Scientist: The target is sporulation protein YqfC from Caldicellulosiruptor: MLKRPKKDLKQFALLSQLPPEVITDQPRITIIGDYEIVIENHKGLIGYEDAFVKINTKVSPLLIEGHKLVIERMDNETIVVRGEVRSLKYFLEAGKEK

The starting minibinder is: QERKFSEKNLAQIVRLAIEDHLGRPLPGDFDEKKWAKENPEEFKEIAKKYFAGELAEEIIKVFLQ

Backbone model:
């Protein structure tokens, strides 16, 4: 039986927990219950209605659907959406493919 | 309830954008339309920085008409 503890594996696992530098500028999405969504590193608000919020990102636009949705906070990095959240998804704009 | 942009809702998100752009809190009775008309080029930069697509165009139209 070749089972033995490997201290190097623990050290590698700790190092692998560091965020890769290549994914900077990605949106970070935090969902709290069914009533709050925090979007970090956004590329601008596209749509804002009580039934949906659309937010641009480097990856793809985000669509948040729900009821009584409001923008609680917004700055150049972060948008906070509150309300009755029902869905969150990326969507592709209709039109041309690259 | 019907989909539409009320002036209060647009004023609220525009205030958040101006506040962040200027780096300071604004008074509660700040007049976003007056500021935009007094600073039209800077306001257009803010609108395109914090908003995109048809929302950015609507905000520019409503505040600079």
């Amino acid at each position: 039986m070749l089972k033995r503890p490997k201290k190097d594996l623990k050290q590698f696992a700790l190092l692998s927990q560091l965020p890769p530098e290549v994914i900077t500028d990605q949106p970070r999405i935090t969902i709290i219950g069914d009533y709050e969504i925090v979007i970090e590193n956004h590329k601008g608000l596209i749509g804002y209605e009580d039934a949906f919020v659309k937010i641009n990102t480097k990856v793809s636009p985000l669509l948040i659907e729900g009821h009584k949705l409001v923008i609680e906070r917004m700055d150049n990095e972060t948008i906070v959406v509150r309300g009755e959240v029902r869905s969150l998804k990326y969507f592709l704009e209709a039109g041309k493919e690259k | 309830q019907e989909r539409k942009f009320s002036e209060k809702n647009l004023a609220q998100i525009v205030r958040l954008a101006i506040e962040d752009h200027l780096g300071r809190p604004l008074p509660g009775d700040f007049d976003e339309k007056k500021w935009a008309k007094e600073n039209p080029e800077e306001f257009k930069e803010i609108a395109k920085k914090y908003f995109a697509g048809e929302l950015a165009e609507e905000i520019i139209k409503v505040f600079l008409q």

Colleague: Every structure and binding outcome here comes from computation, not experiment.

Scientist: What does Asp20Lys/Phe51Thr do to the binder?

Colleague: It ranks far lower than the start. In the binder's first helix, Asp20 originally hydrogen-bonds to the backbone of target Asn76, while loop residue Phe51 rests against target Leu45 and Met74. The variant cannot be placed reliably on the target, and this step does not separate the two replacements.

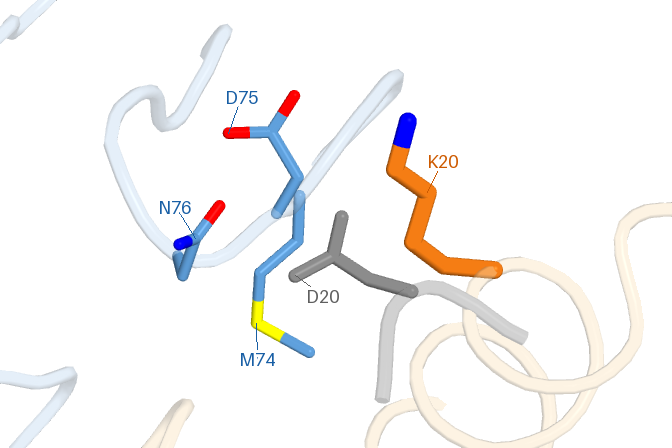
Asp20Lys, with the old side chain in gray, the new one in orange, and target Met74, Asp75 and Asn76 in blue. Here and below, any dashes link polar atoms that lie close in one sampled model; only those that persist from model to model count as bonds in the text.

Scientist: What about Glu2Pro/Gln12His on the starting design?

Colleague: Predicted affinity rises, and both replacements carry forward. In the first helix, Gln12 has no lasting target contact, whereas His12 lies against target Tyr48 and hydrogen-bonds to the backbone of target Ile71. Binder Asn9 also gains a bond to Tyr48's backbone, and binder Lys49 meets target Asn76. Loop position 2 stays unengaged, so His12 is the likelier contributor, though it is not isolated.

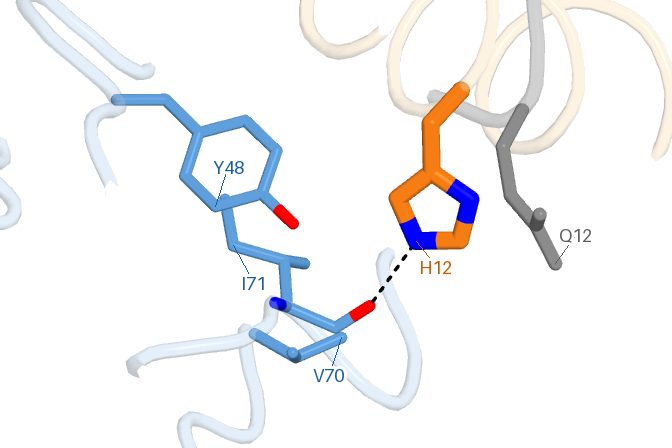
Gln12His beside target Tyr48, Val70 and Ile71.

Scientist: And if Asp20Lys is added alone?

Colleague: It scores far below the best design so far. Binder Asp20 sits near target Asp75, another negative charge, so lysine looks attractive. Yet Lys20, while still touching Asp75, loses the hydrogen bond to target Asn76's backbone. That bond appears to matter more than relieving the repulsion.

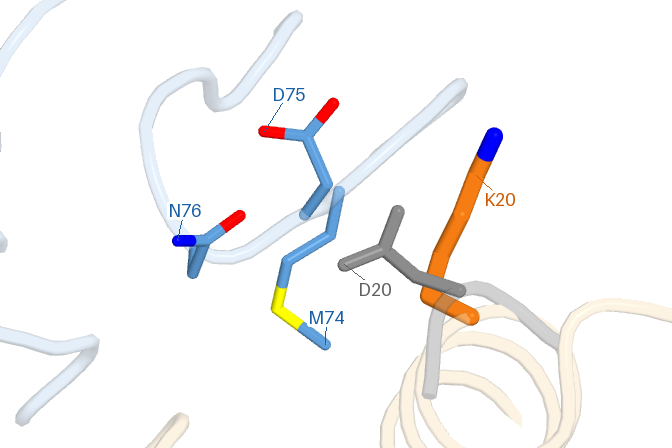
Asp20Lys near target Met74, Asp75 and Asn76.

Scientist: How does His12Ile/Phe51His fare?

Colleague: Predicted affinity falls sharply. Binder Ile12 still touches target Tyr48, but its hydrocarbon side chain cannot hydrogen-bond to target Ile71. The more polar His51 keeps target Met74 and loses Leu45. Either loss could contribute.

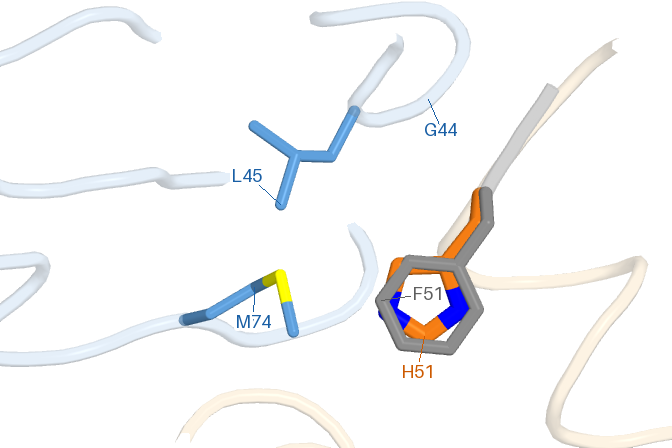
Phe51His with target Gly44, Leu45 and Met74.

Scientist: What happens with His12Tyr?

Colleague: It ranks about level, so His12 stays. Tyrosine preserves both the packing against target Tyr48 and the bond to target Ile71's backbone, although binder Leu16 loses touch with target Arg73. Position 12 seems to accept either ring, as each can donate a hydrogen bond.

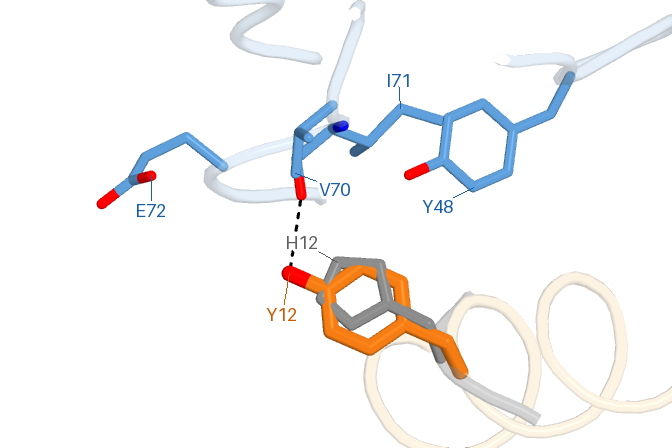
His12Tyr alongside target Tyr48, Val70, Ile71 and Glu72.

Scientist: And Phe51Trp, in the loop?

Colleague: That step ranks lower. Binder Phe51 spans target Leu45 and Met74, but Trp51 touches only Leu45. The larger ring presumably cannot settle against both hydrophobic side chains.

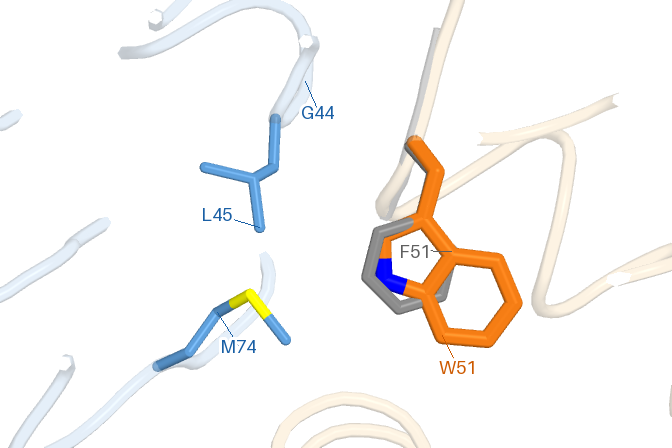
Phe51Trp with target Gly44, Leu45 and Met74.

Scientist: What does Asp20Gln give?

Colleague: Predicted affinity falls. Neutral Gln20 removes the like-charge pairing and lies against target Met74 and Asp75, but the bond to target Asn76's backbone disappears, as does binder Lys49's contact with Asn76. Together with the lysine result, this suggests that aspartate's short, hydrogen-bond-accepting side chain suits the site.

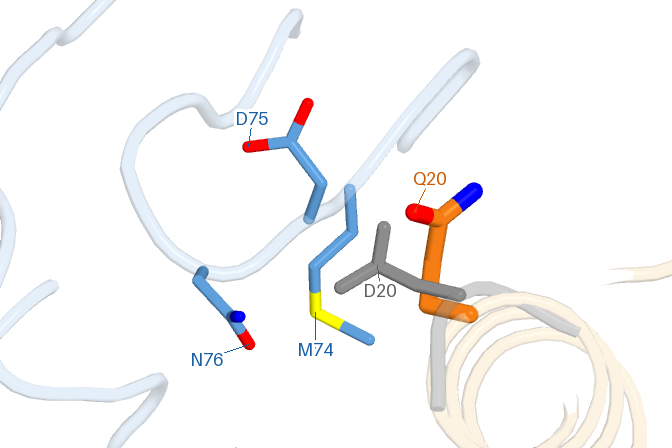
Asp20Gln near target Met74, Asp75 and Asn76.

Scientist: How about Asn9Ile/Leu16Trp, both in the first helix?

Colleague: The pair scores far below the best design so far. Ile9 still touches target Tyr48 but gives up asparagine's hydrogen bonds to that residue's backbone and to target Glu49. Trp16 adds target Glu72 to leucine's contacts with Ile71, Arg73 and Met74, while binder His12 loses its hold on Tyr48 and Ile71. The added bulk may displace the helix, though the two effects are entangled.

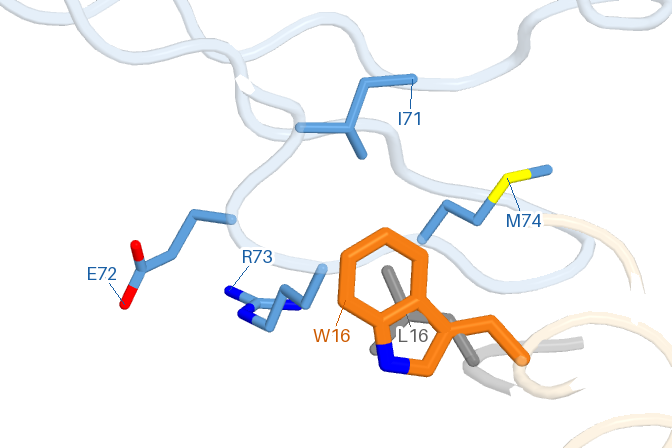
Leu16Trp beside target Ile71, Glu72, Arg73 and Met74.

Scientist: What comes of Phe5Lys/Ile13Leu?

Colleague: It ranks lower. Binder loop residue Phe5 only grazes the target, whereas Lys5 forms a salt bridge with target Asp50. In the first helix, Leu13 keeps target Tyr48 but trades Leu45 for Ile71. Binder Asn9 loses its bond to Tyr48's backbone, and binder His12 disengages from Tyr48 and Ile71. The salt bridge apparently cannot compensate.

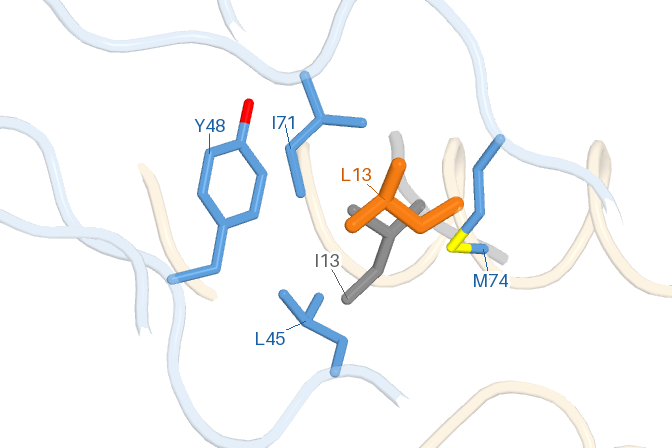
Ile13Leu among target Leu45, Tyr48, Ile71 and Met74.

Scientist: And the loop replacement Ala52Val?

Colleague: It scores above the best design so far and carries forward with Pro2 and His12. Binder Ala52 makes a backbone-to-backbone hydrogen bond with target Leu45. Valine retains it and adds packing against target Gly44 and Ile46, probably by filling space along the strand that alanine leaves empty. Nearby, binder Tyr50 gains target Met74, while binder Lys49 leaves target Asn76.

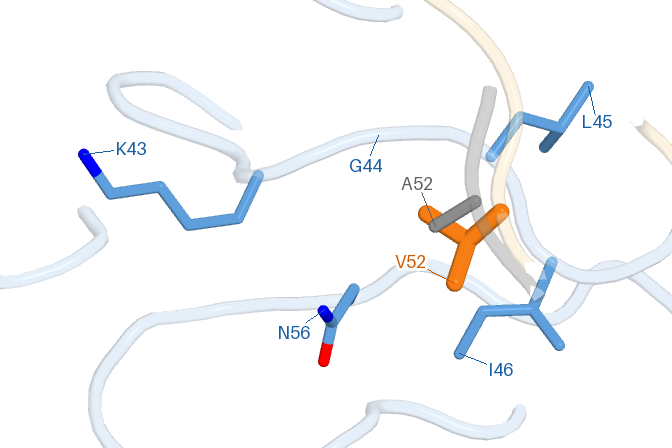
Ala52Val with target Lys43, Gly44, Leu45, Ile46 and Asn56.

Scientist: What does Phe51Val do next door?

Colleague: Predicted affinity falls. Val51 keeps target Leu45 but no longer reaches Met74. Like histidine and tryptophan, it holds only part of phenylalanine's patch, suggesting that shape matters as well as hydrophobicity.

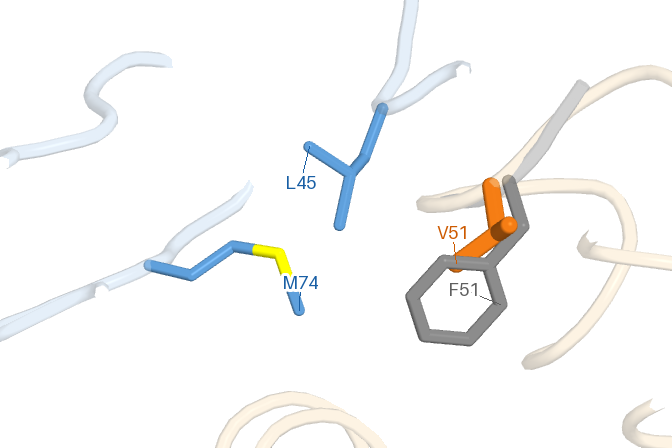
Phe51Val beside target Leu45 and Met74.

Scientist: How does Lys61Glu, in the fourth helix, compare?

Colleague: The ranking is essentially unchanged, and Lys61 stays. Neither side chain steadily contacts the target, which probably explains why reversing the charge matters so little.

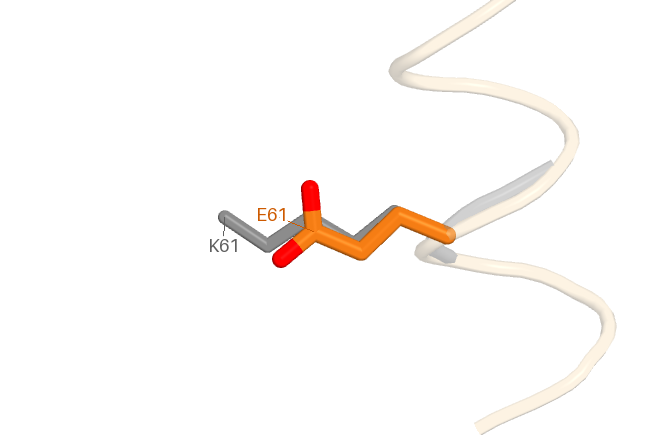
Lys61Glu, with no target residue close enough to draw.

Scientist: What about Leu16Trp by itself?

Colleague: It ranks lower. Binder Trp16 keeps target Arg73 and Met74 but exchanges Ile71 for Glu72. Trading a hydrophobic neighbor for a charged one may be costly here. However, the earlier Trp16 variant keeps Ile71 and also suffers, so excess bulk is a plausible common explanation.

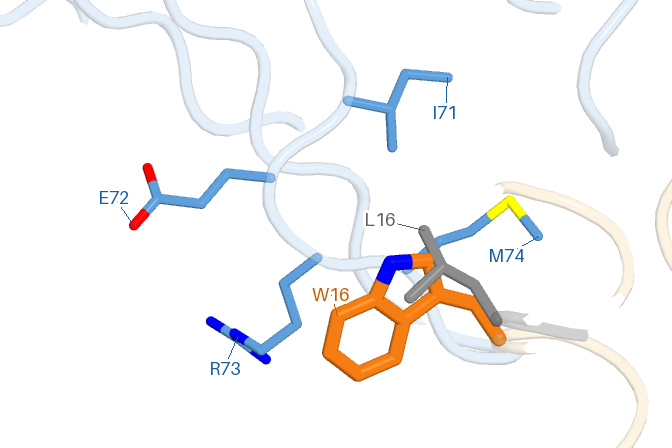
Leu16Trp near target Ile71, Glu72, Arg73 and Met74.

Scientist: And Ile13Ala/Glu54Pro?

Colleague: This step scores below the best design so far. Binder Ala13 retains target Tyr48 but loses Leu45, and binder Tyr50 loses target Met74. Position 54, in the fourth helix, has no stable target contact either way. Reduced packing is a likely cause, although proline could also affect the backbone.

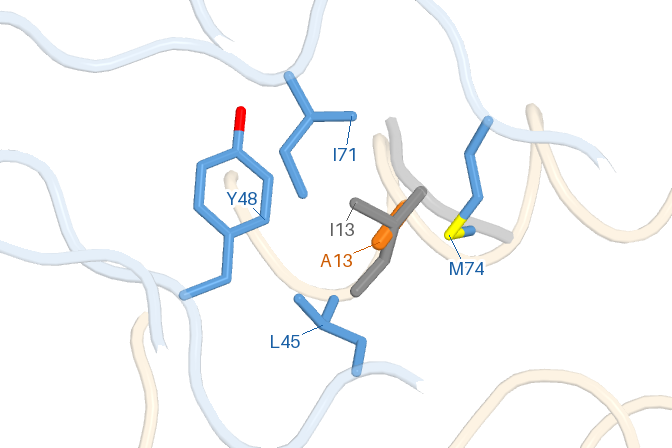
Ile13Ala among target Leu45, Tyr48, Ile71 and Met74.

Scientist: What follows from Leu10Met/Ile60Leu?

Colleague: Predicted affinity holds about steady, and neither is kept. These positions, in the binder's first and fourth helices, stay off the interface and remain hydrophobic. Binder Lys49 regains target Asn76 without evident benefit.

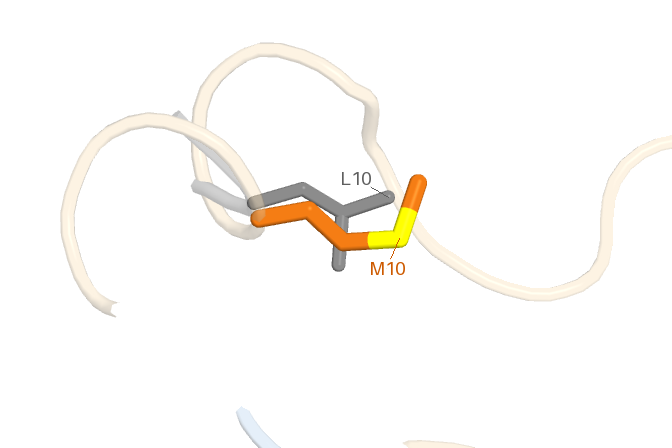
Leu10Met, with no target residue near enough to show.

Scientist: How does Lys4Leu/Ile13Ala turn out?

Colleague: It ranks lower. Binder loop position 4 only brushes the target before and after, while Ala13 again loses target Leu45. New hydrogen bonds from binder Ser6 to target Glu49 and binder Asn9 to target Asp50 do not rescue it. Both Ala13 steps point toward the value of reaching Leu45, though neither isolates it.

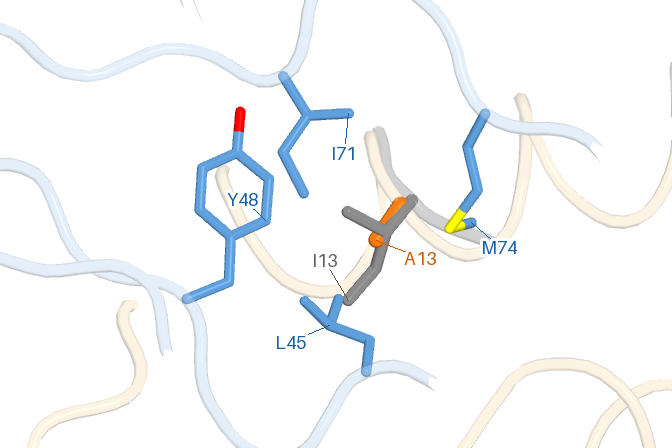
Ile13Ala with target Leu45, Tyr48, Ile71 and Met74.

Scientist: Which design is best overall?

Colleague: The one carrying Glu2Pro/Gln12His/Ala52Val, which ranks far higher than the start and has a confidently predicted interface: QPRKFSEKNLAHIVRLAIEDHLGRPLPGDFDEKKWAKENPEEFKEIAKKYFVGELAEEIIKVFLQ

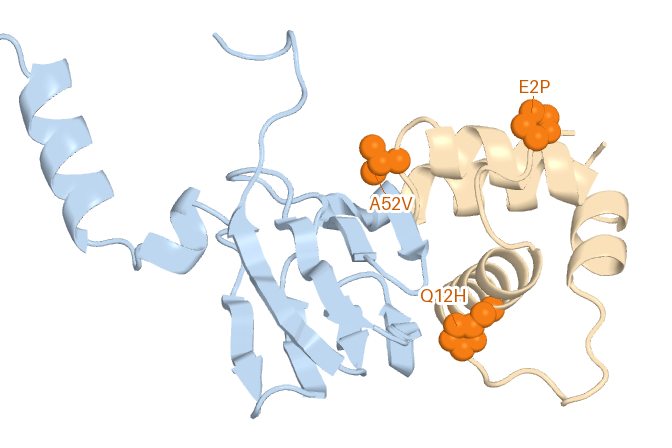
The final complex, with the target pale blue, the binder pale orange, and the Glu2Pro/Gln12His/Ala52Val side chains as orange spheres.

Scientist: So what does this target want from a binder?

Colleague: The predictions favor closely fitted hydrophobic side chains combined with hydrogen bonds to the target's backbone. On the binder's first helix, that means histidine or tyrosine at 12 to engage target Tyr48 and Ile71, Ile13 against target Leu45 and Tyr48, and Leu16 against target Ile71, Arg73 and Met74. Binder Asn9 stays beside Tyr48, and binder Asp20 is preferred, apparently for its bond to target Asn76, despite the neighboring negative charge.

Further along the binder, Tyr50 and Val52 pair their backbones with target Leu45. The predictions favor phenylalanine at 51 to span target Leu45 and Met74, and a small branched side chain at 52 to cover target Gly44 and Ile46, with binder Leu55 packing alongside. They disfavor tryptophan at 16 or 51, valine at 51, lysine or glutamine at 20 and, less certainly, alanine at 13. New contacts seem a poor trade when they cost existing backbone hydrogen bonds.